A nanobody against a Streptomyces protein-disulfide isomerase

The starting design was a 117-residue nanobody that lay across several helices and a strand edge of its target, a protein-disulfide isomerase from Streptomyces. All structures and binding effects described here were computed, not measured. Residues are numbered sequentially along each chain, not by an antibody scheme.

Target sequence: MSDSTAAQTEGRPVLDIWYELQCPDCRTALDDVHTLRARYGDRLELRLRHFPLAKHKHAFAAAQAAEEAAAQGQGWSYVEAVLDRVGELERGGEALLVEIARGLGLDADEFETALIDGRHILIVDADQAEGKAIGVTGTPTYVIDGERLDGGRSQDGLRERIEAVVDRLLG

Starting design: QLQLVESGGGLVQAGGSLRLSCTASGSYDAMGWFRQGPGKEREFVAYITSFRGSTYYADSVKGRFTISRDNAKNTLYLQMNSLKSEDTAVYYCAAETGIKIGRFDVWGKGTRVTVSS

The binder's Asp29 hydrogen-bonded to the target backbone from Gly75 to Ser77, at the start of a helix, and its Phe51 lay farther along that helix. Binder Glu96 and Arg103 formed salt bridges with target Arg37 and Glu45, respectively.

Following the mutation K100T, predicted binding was enhanced. Binder Lys100 had only grazed target Leu46, whereas threonine rested against Glu45 and Arg47 on the same strand. A short, branched side chain suits an extended backbone, and removing a positive charge near target Arg47 may also have helped. This variant became the best design so far.

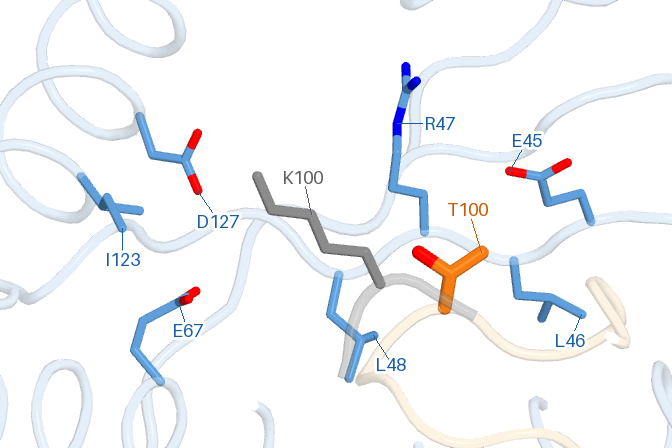
K100T beside target Glu45, Leu46 and Arg47, with the old side chain gray, the new one orange and target residues blue. In every panel, a dashed line is a polar contact in that particular model; the text counts only contacts that most of the models share.

Swapping in F51Y and R103D left the nanobody a weaker predicted binder, and neither was kept. Tyrosine touched the same target residues as phenylalanine: Ser77, Glu80, Ala81 and Leu104. The charge reversal at binder position 103 traded a salt bridge with target Glu45 for one with Arg12. The pose also shifted, and the cost could not be assigned to either mutation alone.

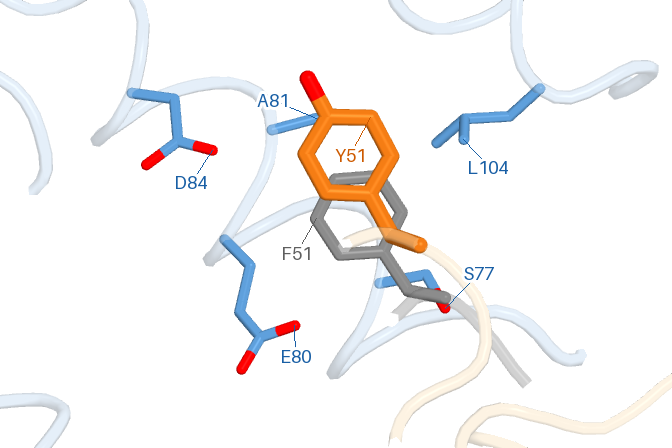
F51Y among target Ser77, Glu80, Ala81, Asp84 and Leu104.

For the F104N variant, the computed strength of binding shrank. In the best design so far, binder Phe104 leaned on target Asp42; asparagine instead hydrogen-bonded to target Arg37. That bond apparently did not repay the loss of a broad aromatic surface and of polar contacts elsewhere, so phenylalanine stayed.

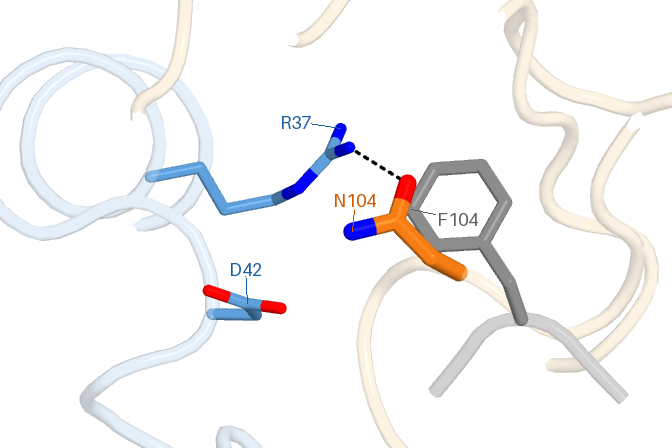
F104N with target Arg37 and Asp42.

Following Y47E and F51R together, modelled binding was reduced. Binder Tyr47 had hydrogen-bonded to target Arg37; glutamate formed a salt bridge with it and also reached His34. Binder Arg51 paired with target Asp84 but gave up the ring's contacts with Glu80 and Leu104, and the nanobody moved. Charged groups must shed water to pair, which may explain why the new salt bridges fell short. Both mutations were dropped.

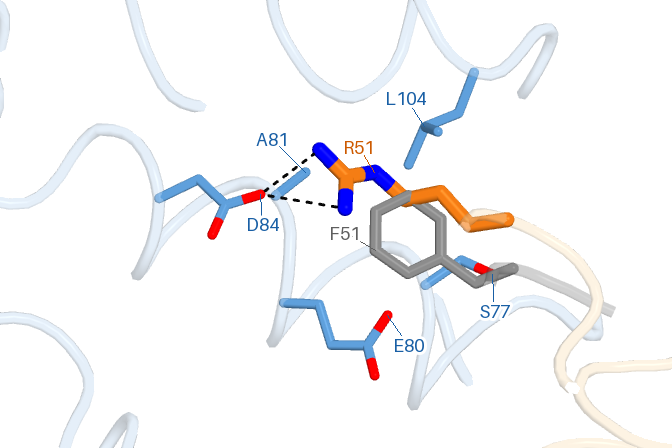
F51R near target Ser77, Glu80, Ala81, Asp84 and Leu104.

Introducing G98L and I101V was predicted to make a far weaker binder. Valine preserved the contacts of binder Ile101 with target Arg37, Leu46 and Trp76. Leucine, however, lost the backbone hydrogen bond from binder Gly98 to target Trp76 and found no lasting partner. This suggested that the loop needed glycine's small size or flexibility, although the mutations were not separated. Neither was retained.

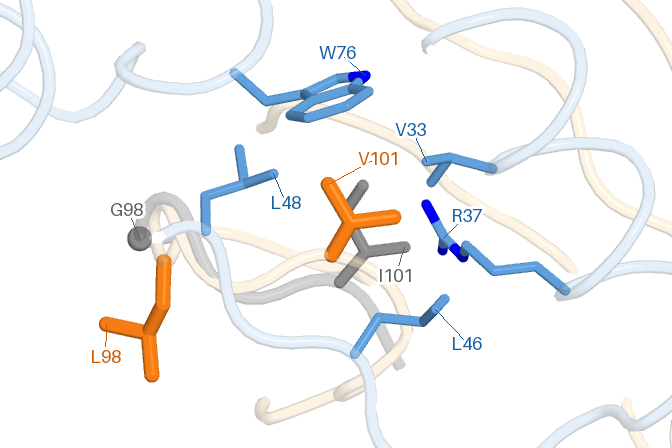
G98L and I101V with target Val33, Arg37, Leu46, Leu48 and Trp76.

For E96D, the expected strength of binding fell sharply, and glutamate was kept. Binder Asp96 still formed the salt bridge with target Arg37, so charge alone did not explain the result. The shorter side chain may have forced its surroundings to adjust: the hydrogen bonds from binder Tyr47 to target Arg37 and from binder Ser50 to target Ser77 disappeared.

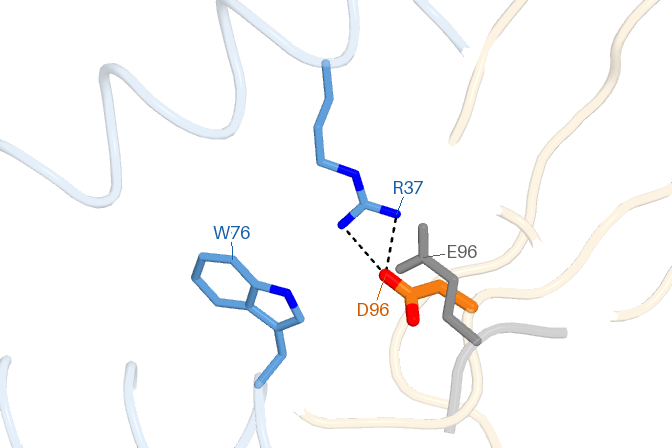
E96D beside target Arg37 and Trp76.

Following R52L and G98N, predicted binding was reduced. Binder Arg52, despite lying near the like charge of target Arg27, had formed salt bridges with Glu80 and Asp84. Leucine still met these acidic residues but could not balance their charge. Binder Asn98 lost glycine's backbone bond to target Trp76, and the pose changed. Either loss could have mattered, and the pair was set aside.

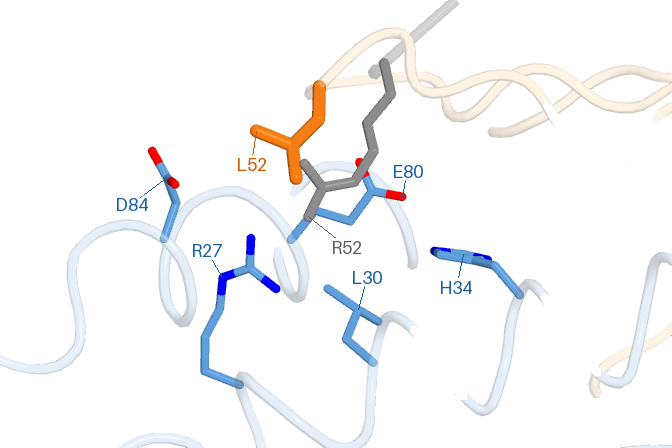
R52L among target Arg27, His34, Glu80 and Asp84.

Swapping in R103Y left the nanobody a much weaker binder in the model. Binder Arg103 had lain against target Glu45 and paired with its charge, while the neutral ring hardly reached it. The backbone bond between binder Gly98 and target Trp76 also vanished, suggesting a disturbance that spread along the loop. Arginine remained.

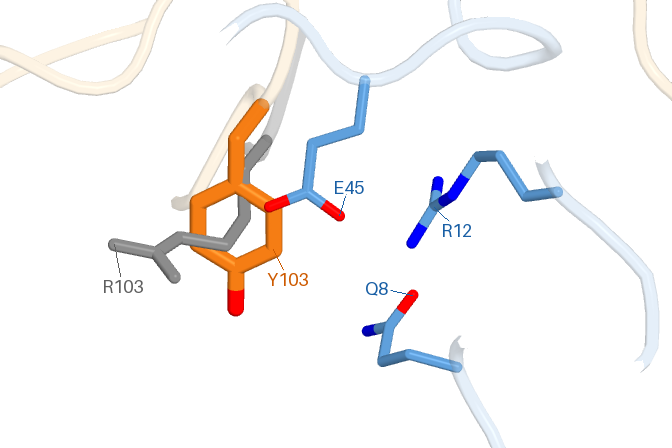
R103Y near target Gln8, Arg12 and Glu45.

For the D29V variant, computed binding strength shrank greatly. No reliable placement of the nanobody emerged, so its new contacts could not be read. Binder Asp29 had capped the target helix beginning at Gly75, where exposed backbone amides need hydrogen-bond acceptors. Valine's side chain offers none, a likely reason for the loss, and it was not kept.

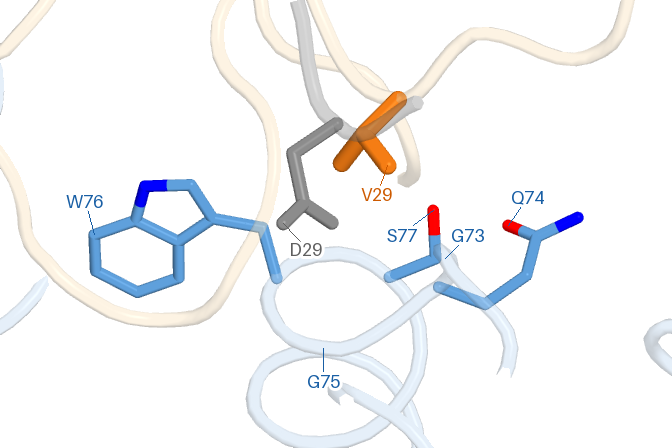
D29V beside the target segment from Gly73 to Ser77.

Following D29N and Y47A, modelled binding was enhanced. Binder Asn29 kept the helix-capping bonds and added a backbone bond to target Gly73, while binder Thr97 gained backbone bonds to target Gln74 and Gly75. Binder Ala47 gave up tyrosine's hold on target Arg37, and the salt bridge from binder Arg103 to target Glu45 lapsed. The added backbone pairing may have outweighed these losses, though neither mutation could be credited alone. Both joined K100T in the best design so far.

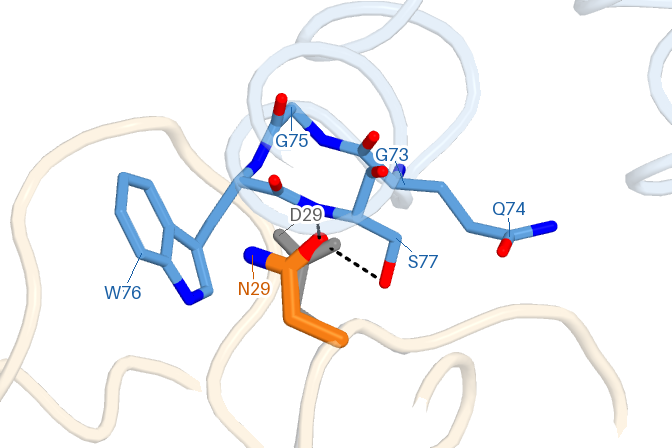
D29N with target Gly73, Gln74, Gly75, Trp76 and Ser77.

Introducing A30W gave a far weaker predicted binder, with no trustworthy bound arrangement. Binder Ala30 had only brushed target Arg37, but sparse contact need not mean spare room. Tryptophan, placed directly beside the helix-capping residue, probably crowded the interface or distorted its own loop. Alanine was retained.

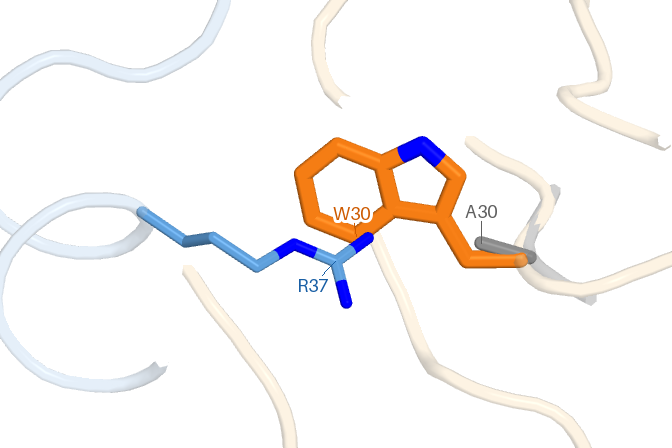
A30W near target Arg37.

For the variant combining F51Y and I99L, the predicted strength of binding grew. Binder Tyr51 kept the ring's contacts and added a hydrogen bond to target Asp84, which it had not made alongside R103D. Binder Ile99 had touched target Leu48 and Gly75; leucine also reached Ala66, Glu67 and Ala70 and formed a backbone bond with Leu48. Branching farther from the backbone may have fitted this largely nonpolar patch better. The individual shares were unknown, and both mutations were carried forward.

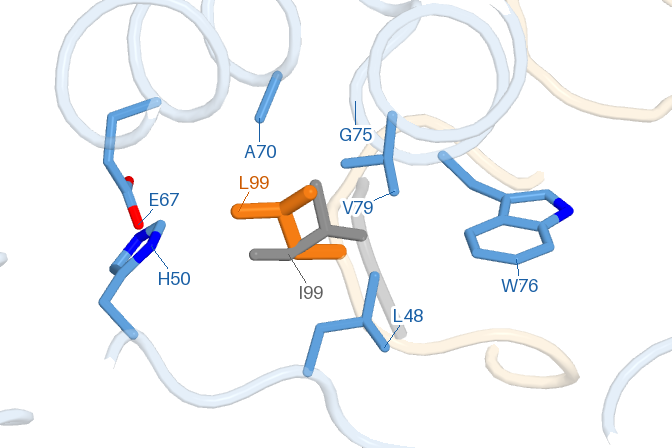
I99L among target Leu48, Glu67, Ala70 and Gly75.

Following Y51K and L99H, computed binding was greatly reduced, and the complex could not be modelled with confidence. Lysine removed the binder's ring from target Ala81 and Leu104, while histidine put a polar ring where leucine had met target Leu48 and Ala70. Both plausibly spoiled nonpolar contacts, and neither was adopted.

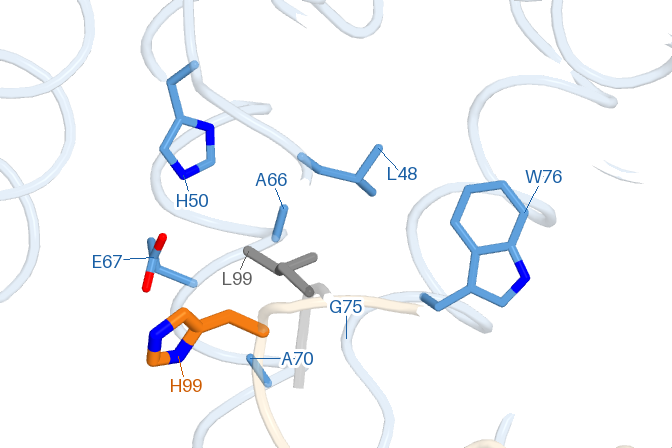
L99H, laid onto the earlier design's pose, with target Leu48, Ala66, Glu67 and Ala70.

Swapping in Y56Q and G98V was expected to leave a far weaker binder, and both were discarded. Glutamine maintained the contacts of binder Tyr56 with target Arg37 and Ala38, adding a hydrogen bond to the Arg37 backbone. Binder Val98 lost the backbone bond to target Trp76, and neighboring Thr97 lost its bonds to target Gln74 and Gly75. Replacing glycine was the likelier cause, though again it was not isolated.

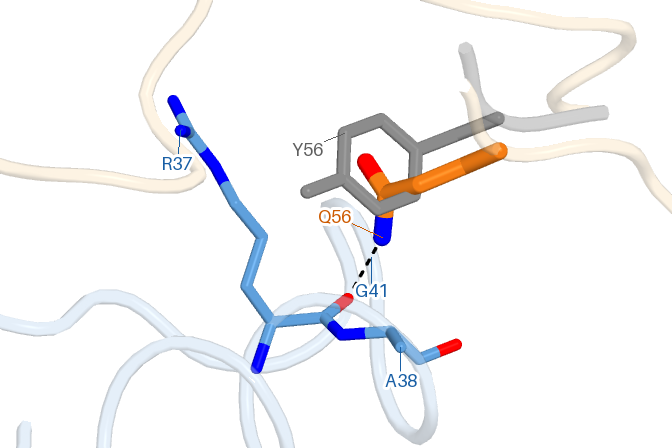
Y56Q beside target Arg37, Ala38 and Gly41.

For Y51I with E96W, predicted binding strength dropped steeply, leaving the nanobody's position uncertain. Isoleucine could not reproduce the hydrogen bond from binder Tyr51 to target Asp84, and bulky, neutral tryptophan could not replace the salt bridge from binder Glu96 to target Arg37. The earlier sensitivity to E96D made position 96 a plausible contributor. Neither mutation was kept.

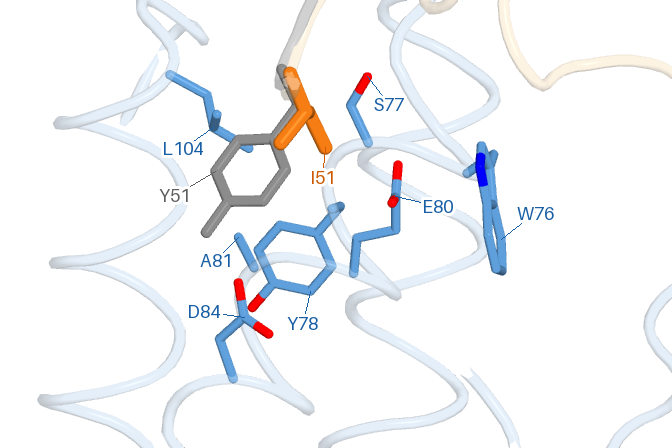
Y51I, laid onto the earlier design's pose, with target Ser77, Glu80, Ala81, Asp84 and Leu104.

Following Y56F and G102N, modelled binding was essentially unaltered. Binder Phe56 covered target Arg37 and Ala38 as tyrosine had, suggesting that the hydroxyl mattered little. Binder Gly102 had only skimmed target Leu44 and Glu45; asparagine touched Asp42 and hydrogen-bonded to the Gly41 and Leu44 backbone, perhaps merely replacing bonds to water. The best design so far stood.

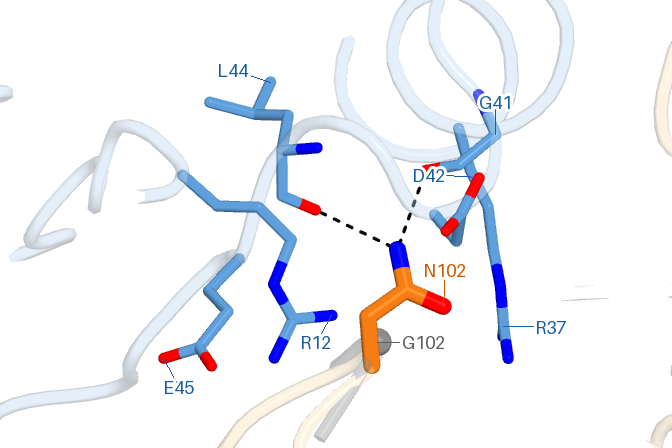
G102N near target Gly41, Asp42, Leu44 and Glu45.

The best design overall carried D29N, Y47A, F51Y, I99L and K100T. It was predicted to bind far better than the starting design, through a confidently modelled interface.

Final design: QLQLVESGGGLVQAGGSLRLSCTASGSYNAMGWFRQGPGKEREFVAAITSYRGSTYYADSVKGRFTISRDNAKNTLYLQMNSLKSEDTAVYYCAAETGLTIGRFDVWGKGTRVTVSS

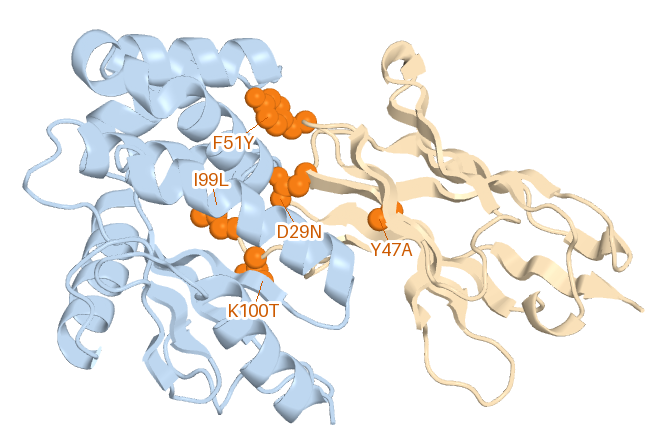
The final complex, with the target pale blue, the binder pale orange and side chains that differ from the start as orange spheres.

The predictions favored a binder that satisfied this target's exposed backbone. A small hydrogen-bonding side chain at binder position 29, asparagine in the best design, capped the helix at target Gly75 to Ser77. Binder residues 97 to 101 paired backbone to backbone with the target from Gln74 to Trp76 and at Leu46 and Leu48. That loop fared best with glycine at 98, leucine at 99, threonine at 100 and an aliphatic residue at 101.

Around this core, the predictions favored aromatic rings at binder positions 51 and 104, full-length glutamate at 96 facing target Arg37, arginine at 52 facing target Glu80 and Asp84, and arginine at 103 facing target Glu45. Binder positions 47, 56 and 102 appeared more tolerant. The predictions disfavored a nonpolar residue at 29, bulk at 30, a shorter acid at 96 and, always in paired mutations, any side chain at 98 or a positive charge at 51.